# Reshaping a minibinder against a bacterial methyltransferase

The target is a bacterial class I SAM-dependent methyltransferase, or possibly one domain of it: MALLHAQVRIVSVESDKNWIAYLKSWKVIDEATKVKRLEFIWVDIGRTGEWGVPLEMEKKSLFPHYSAQVFEKYTDFDVVFIDGRFRVACFLQTLLHCPKHTKILIHDFNNRPFYHKILEFVEFVDTCDTLAEFKIKDNIDKQRLLALYEEYKYIWE

The starting design is a 65-residue minibinder: MSRREREERGEVLIPPPGADFFIDGDRDEVILILPPGVTDPELIRRHREAAEKVWEVAKEIARER

The site has several distinct parts. Hydrophobic side chains on the binder's second and third strands meet a helical patch of the target around Trp19, Leu23, Val28 and Ile29. The binder's helix lies across target strand residues Phe81 and Leu105 and forms salt bridges with an acidic region that includes Asp126, Asp129 and Glu133. Binder Pro16 and Pro17, where the first strand gives way to a loop, rest against target Trp51.

All structures and binding outcomes described here are computed, not measured. Each round mutates the parent sequence, meaning the best design so far, and every mutation is in the binder.

## Round 1: Ala19→Tyr/Arg65→His

Predicted binding under Ala19→Tyr/Arg65→His is preserved. In the binder's loop, Ala19 only grazes target Trp19, whereas tyrosine hydrogen-bonds to target Asp83. At the binder's C-terminus, histidine gives up arginine's hydrogen bond to target His101. The pose shifts, and the gains and losses may cancel. Neither mutation is kept.

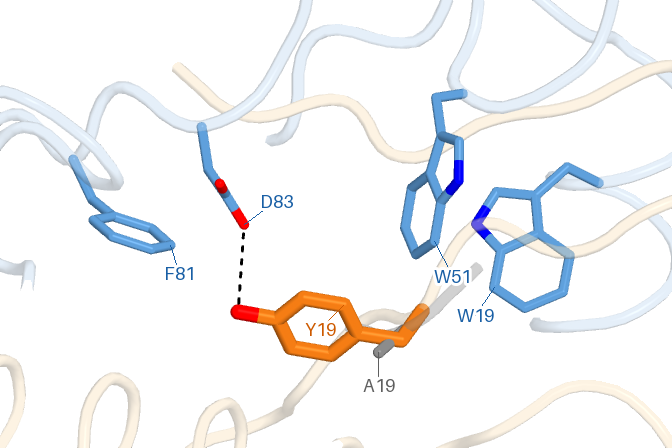
Ala19→Tyr near target Trp19, Trp51 and Asp83, with the old side chain gray, the new one orange and target residues blue. In every panel, a dashed line is a polar contact in that particular model; the discussion ignores those that don't recur across predictions.

## Round 2: Pro17→Ala/Gly25→Leu

With Pro17→Ala/Gly25→Leu, the binder is predicted to bind more readily. Both positions lie in loops. Alanine loses most of proline's contact with target Trp51, but Leu25 supplies a side chain where glycine has none, reaching target His5, Val8 and Arg37. As the pose shifts, binder Leu43 settles against that same tryptophan. The added packing may explain the gain, though neither mutation is tested alone. Both enter the parent sequence.

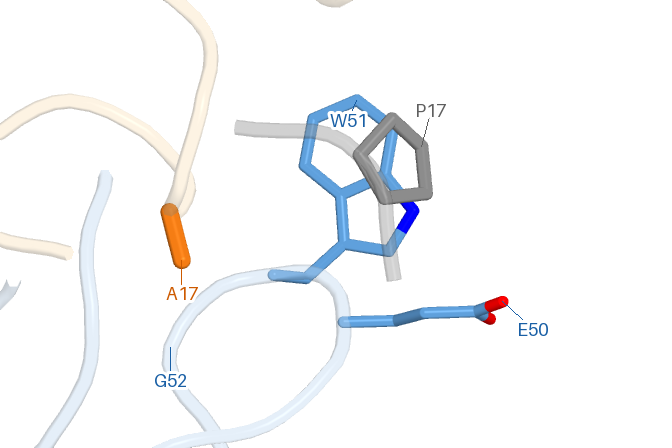
Pro17→Ala beside target Glu50, Trp51 and Gly52, with the old binder laid onto the new pose.

## Round 3: Ile14→Tyr/Ala17→Leu/Gly18→Ser

Ile14→Tyr/Ala17→Leu/Gly18→Ser leaves an about equally good binder in the model. In the first strand, Ile14 has no steady partner, and tyrosine only brushes target Arg112. Loop residues Leu17 and Ser18 gain contact with target Trp51, but binder Leu43 loses it as the pose moves, suggesting an even trade. The parent sequence stands.

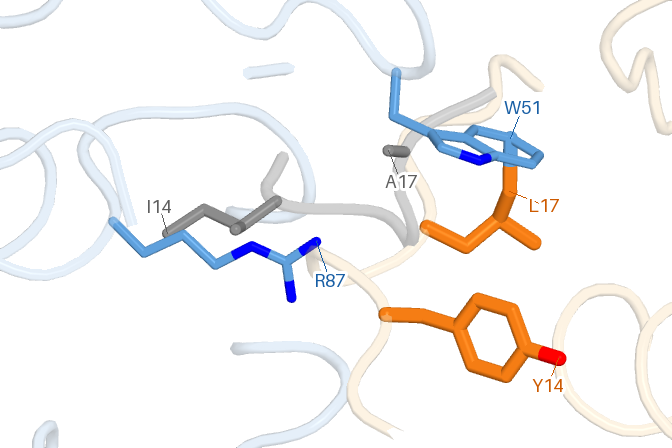
Ala17→Leu and Ile14→Tyr with target Trp51 and Arg87, the old binder superimposed on the new pose.

## Round 4: Ala17→Leu/Lys53→Phe

The predicted affinity with Ala17→Leu/Lys53→Phe trails that of the parent sequence. On the binder's helix, Lys53 forms salt bridges with target Asp126 and Glu133. Phenylalanine adds contact with target Leu105 but cannot pair with either charge, while Leu17 makes only glancing contacts. The lost salt bridges are a plausible cause, although the pose also changes. Both mutations are dropped.

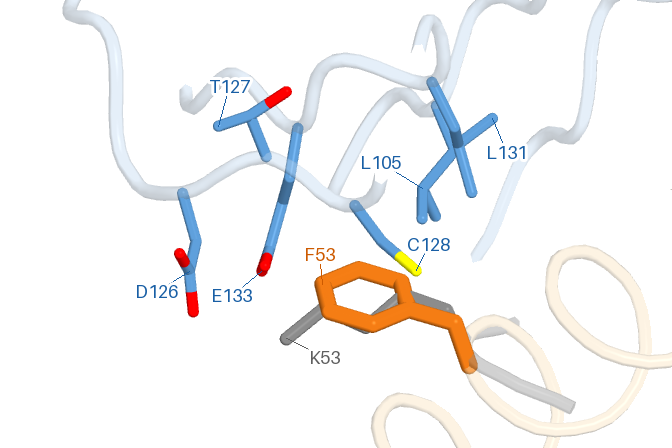
Lys53→Phe among target Leu105, Asp126, Cys128, Leu131 and Glu133.

## Round 5: Arg3→Glu/Phe22→Tyr/Ile33→Leu

Modelled binding under Arg3→Glu/Phe22→Tyr/Ile33→Leu is impaired. Binder loop position 3 loses its faint contact with target Val13 and Glu14. In the second strand, Tyr22 keeps phenylalanine's partners, while in the third, Leu33 loses isoleucine's contact with target Trp19. The pose shifts, and these small differences do not single out a cause. None is retained.

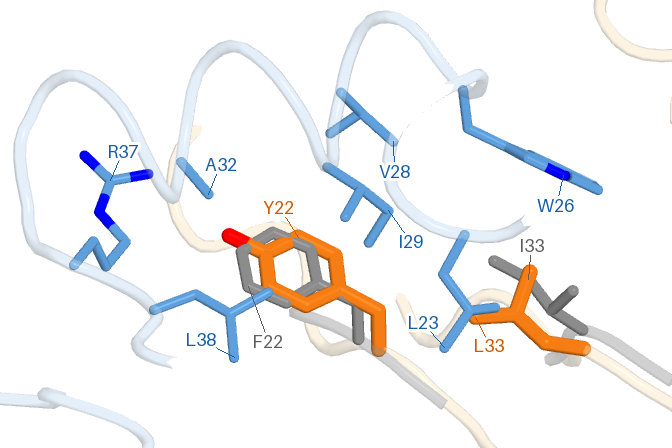
Phe22→Tyr and Ile33→Leu against target Leu23, Trp26, Val28, Ile29, Ala32 and Leu38.

## Round 6: Glu42→Tyr/Arg45→Lys/Ala58→Leu

Carrying Glu42→Tyr/Arg45→Lys/Ala58→Leu, all in its helix, the binder is expected to bind less readily. Tyr42 removes a negative charge close to target Asp129, but Lys45 fails to keep arginine's salt bridge to that aspartate. Leu58 presses against target Val79, which alanine scarcely reaches. In the shifted pose, binder Trp55 and Val57 lose target Val8 and Lys103, respectively. Either the missing bridge or the extra bulk could be responsible, and the parent sequence is unchanged.

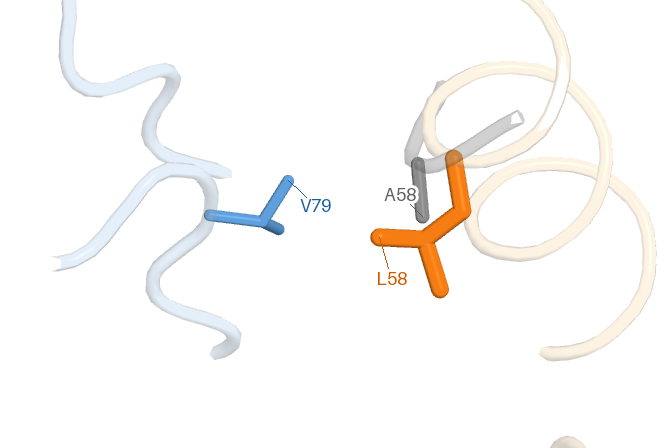
Ala58→Leu next to target Val79.

## Round 7: Ile14→Leu/Pro15→Phe/Glu49→Arg

Ile14→Leu/Pro15→Phe/Glu49→Arg yields a stronger predicted binder. Previously, first-strand positions 14 and 15 have no steady target contact. In the new pose, Leu14 forms backbone hydrogen bonds with target Val11 and Val13, and Phe15 does so with target Phe81, Asp83 and Gly84. The phenyl ring sits in a hydrophobic pocket that includes target Tyr66, Val70, Phe71, Ile82 and Cys90. On the helix, Arg49 removes a like-charge approach to target Asp129 and touches target Cys128.

Proline lacks the amide hydrogen needed for regular strand pairing, so replacing it plausibly lets the binder's strand slot between target strands. The mutations are not separated, however, and all three join the parent sequence.

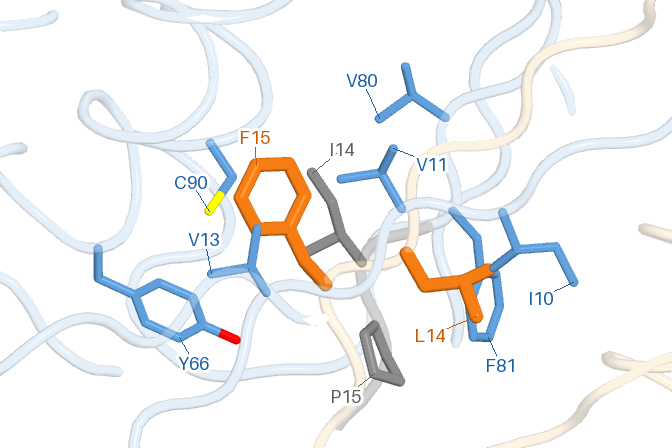
Pro15→Phe and Ile14→Leu among target Ile10, Val13, Tyr66, Phe81 and Cys90, with the old binder laid onto the new pose.

## Round 8: Gly10→Val

The computed affinity conferred by Gly10→Val exceeds that of the parent sequence. This first-strand position keeps its backbone hydrogen bonds to target Gln7 and Arg9 and adds contact with target Asp78. Glycine is flexible, whereas β-branched valine favors an extended backbone, so the gain may reflect a steadier strand as well as the new contact. Val10 is carried forward.

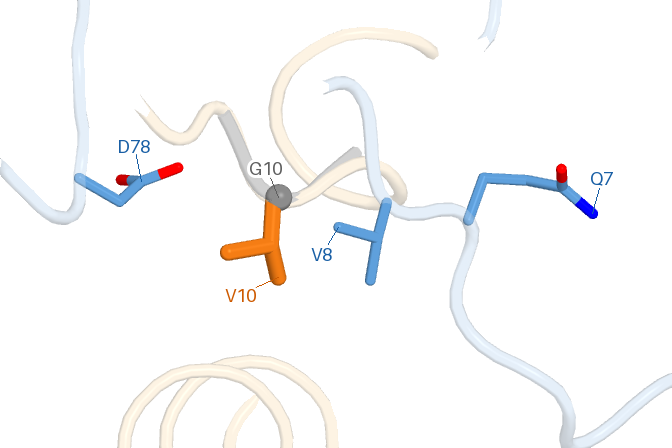
Gly10→Val beside target Gln7, Val8 and Asp78.

## Round 9: Val10→Gly/Phe15→Leu/Ala19→Ser

Binding under Val10→Gly/Phe15→Leu/Ala19→Ser is predicted to be impaired. Gly10 undoes the previous mutation. Leu15 keeps the backbone bonds but no longer reaches target Tyr66, Val70, Phe71 or Val80, and Ser19 loosens the loop's contact with target Trp51. An underfilled pocket may contribute, although the reversion alone could account for a loss. The set is discarded.

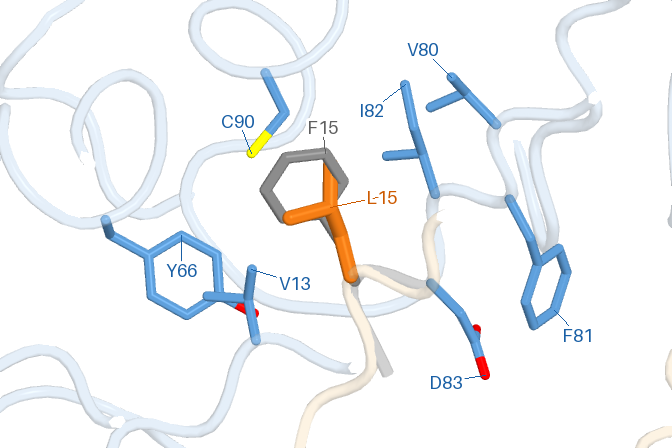
Phe15→Leu among target Val13, Tyr66, Val80, Ile82 and Cys90.

## Round 10: Val12→Glu/Ala19→Gln/Leu34→Phe

With Val12→Glu/Ala19→Gln/Leu34→Phe, the modelled binder binds far less readily. In the first strand, Val12 pairs its backbone with target Arg9 and Val11 and nestles against target Ile10 and Val79. Glutamate loses all of this, and binder Val10 also loses its bond to target Gln7. In the loops, Gln19 gains a hydrogen bond to target Asp83, while position 34 remains peripheral. The cost of burying a charge among hydrophobic side chains is the likeliest explanation, though it is not isolated. Nothing is kept.

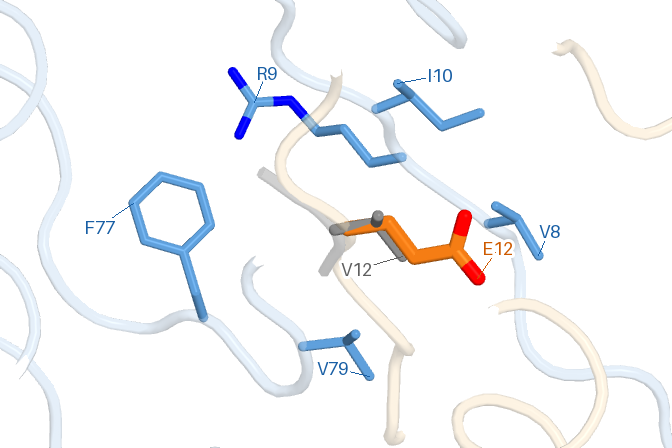
Val12→Glu near target Arg9, Ile10, Phe77 and Val79.

## Round 11: Pro16→Leu/Asp20→Phe/Phe22→Tyr

Pro16→Leu/Asp20→Phe/Phe22→Tyr makes the design a stronger binder by prediction. Leu16 retains proline's backbone bond to target Tyr66, adds backbone pairing with target Val13 and contacts target Phe81. In the second strand, Asp20 hydrogen-bonds to target Trp19 but lies near the like charge of target Glu14. Phenylalanine exchanges both for wider hydrophobic contact, spanning target Leu23, Ile29, Leu38 and Phe40. Tyr22 keeps the same neighbors, so positions 16 and 20 seem the likelier contributors. All three pass into the parent sequence.

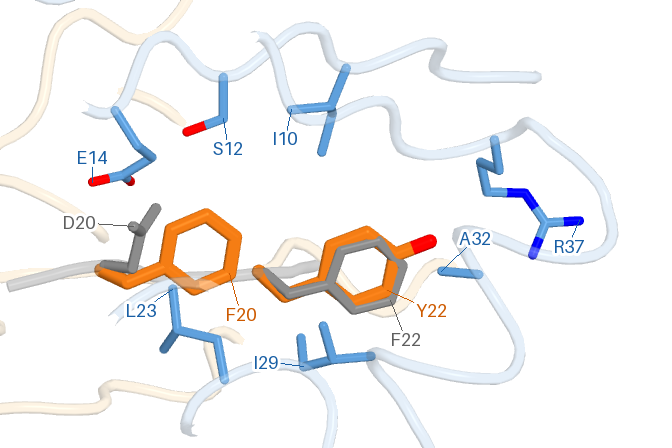
Phe22→Tyr and Asp20→Phe with target Ile10, Glu14, Leu23, Ile29 and Ala32.

## Round 12: Ile23→Leu/Asp26→Glu/Glu60→Arg

The expected affinity with Ile23→Leu/Asp26→Glu/Glu60→Arg roughly equals that of the parent sequence. Second-strand Leu23 firms up a marginal contact with target Ile10. The other positions previously lack steady partners: now loop residue Glu26 bonds to target Gln7 and Arg37, and helix residue Arg60 forms a salt bridge with target Glu133. Packing lost elsewhere, at target Val8, Trp19 and Leu38, may offset these additions. They are not adopted.

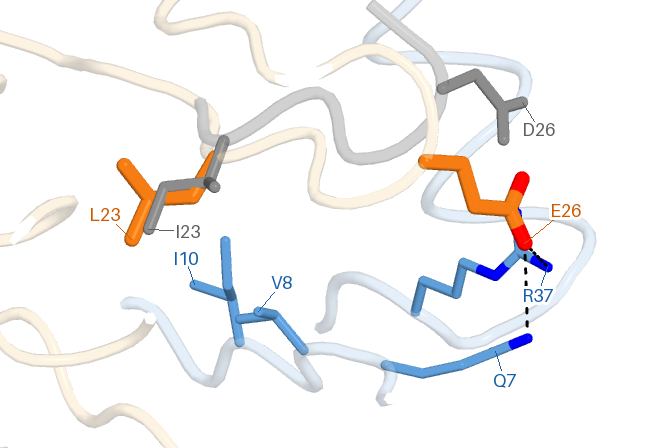
Asp26→Glu and Ile23→Leu near target Gln7, Val8, Ile10 and Arg37.

## Round 13: Ile23→Leu/Glu60→Arg

Computed binding under Ile23→Leu/Glu60→Arg is preserved. Arg60 again pairs with target Glu133, but Leu23 now has no steady contact, and binder Ala50 loses target His107. The new bridge may be worth little because binder Lys53 already engages that glutamate. The parent sequence stays.

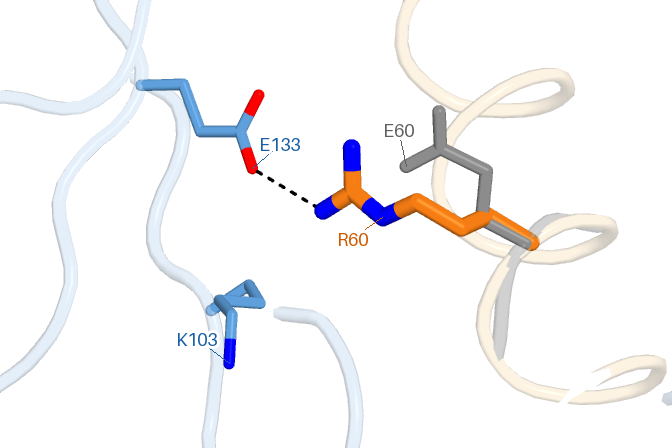
Glu60→Arg beside target Lys103 and Glu133.

## Round 14: Tyr22→His

Bearing Tyr22→His, the binder is predicted to bind much as before. The smaller, more polar ring still meets target Ile10, Ile29 and Ala32, while losing Val28 and Leu38. This second-strand position appears to tolerate different aromatic rings. Tyr22 remains in the parent sequence.

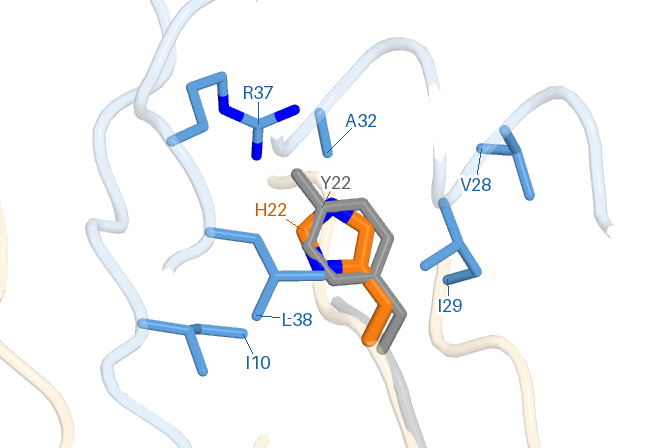
Tyr22→His among target Ile10, Val28, Ile29, Ala32 and Leu38.

## Round 15: Ala17→Ile

Ala17→Ile leaves a weaker binder in the model. Alanine in this loop rests against target Gly84, and isoleucine additionally reaches target Trp51, Gly52 and Arg85. However, neighboring binder Leu16 loses its backbone bond to target Val13, and binder Phe15 loses target Ser67. Leucine here accompanies no change in round 3 and a loss in round 4, both with other mutations and before the strand pairs. Bulk thus shows no benefit, and in this pose it may disturb the pairing. Alanine stays.

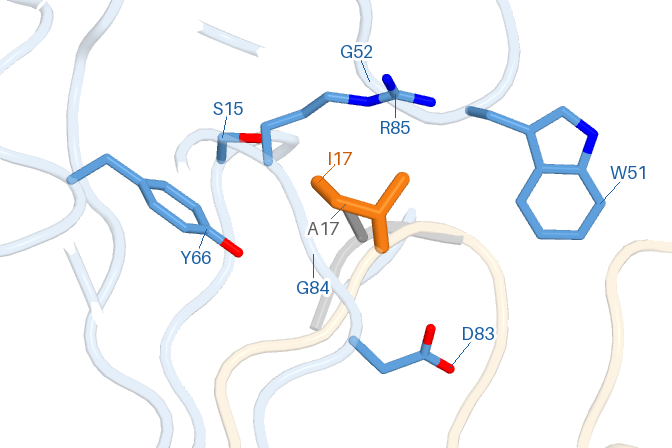
Ala17→Ile near target Trp51, Gly52, Gly84 and Arg85.

## Round 16: Leu34→Met/His47→Lys/Glu60→Arg

The predicted affinity with Leu34→Met/His47→Lys/Glu60→Arg about matches that of the parent sequence. Loop residue Met34, like leucine, only skims target Trp19 and Trp51. On the helix, Lys47 keeps histidine's contacts with target Trp51 and His107 and adds a salt bridge to Asp83, while Arg60 pairs with target Glu133. Binder Ile33 and Pro35 lose target Trp19, perhaps cancelling any gain. These mutations are left out.

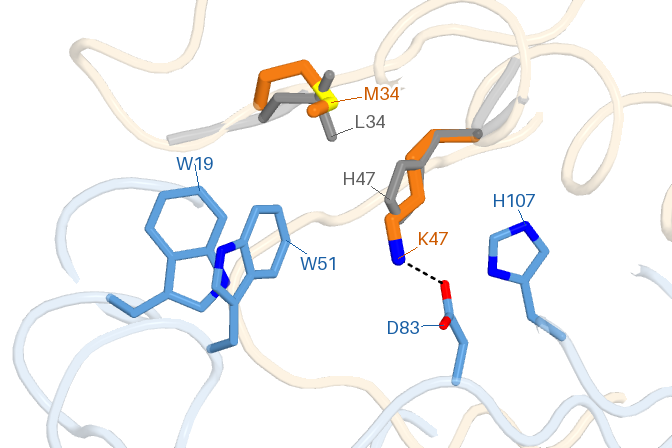
His47→Lys and Leu34→Met near target Trp19, Trp51, Asp83 and His107.

## The resulting design

The best design is the one from round 11: MSRREREERVEVLLFLAGAFFYIDLDRDEVILILPPGVTDPELIRRHRRAAEKVWEVAKEIARER

It carries Gly10→Val/Ile14→Leu/Pro15→Phe/Pro16→Leu/Pro17→Ala/Asp20→Phe/Phe22→Tyr/Gly25→Leu/Glu49→Arg. Its predicted binding is far better than that of the starting design, and its interface is modelled with confidence.

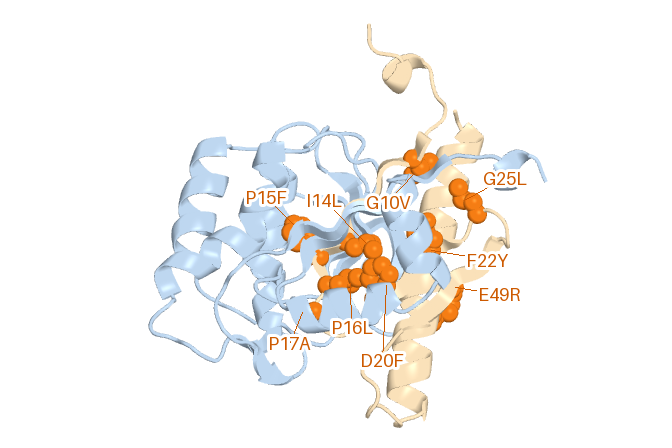
The whole final complex, with the target pale blue, the binder pale orange and side chains that differ from the start as orange spheres.

## What this target wants from a binder

The predictions favor a binder strand, here positions 10 to 16, that pairs its backbone with target Gln7 to Val13 on one side and Asp78 to Gly84 on the other. They favor valine at binder positions 10 and 12, leucine at 13, 14 and 16, a large aromatic at 15 for the pocket around target Tyr66 and Phe71, and a small residue just beyond, at 17. Of these preferences, only those at 10 and 17 rest on single mutations, and position 13 is never varied.

Around this strand, the favored designs cover the target's helical patch with binder Phe20, an aromatic ring at 22 and Ile33. They also keep binder Arg45 and Lys53 opposite the target's acidic region.

The predictions argue against glycine or proline within the pairing strand, a charge at binder position 12, a bulky branched residue at 17 and removal of the existing helix salt bridges. Extra salt bridges bring no clear predicted gain, so backbone pairing and hydrophobic fit take priority.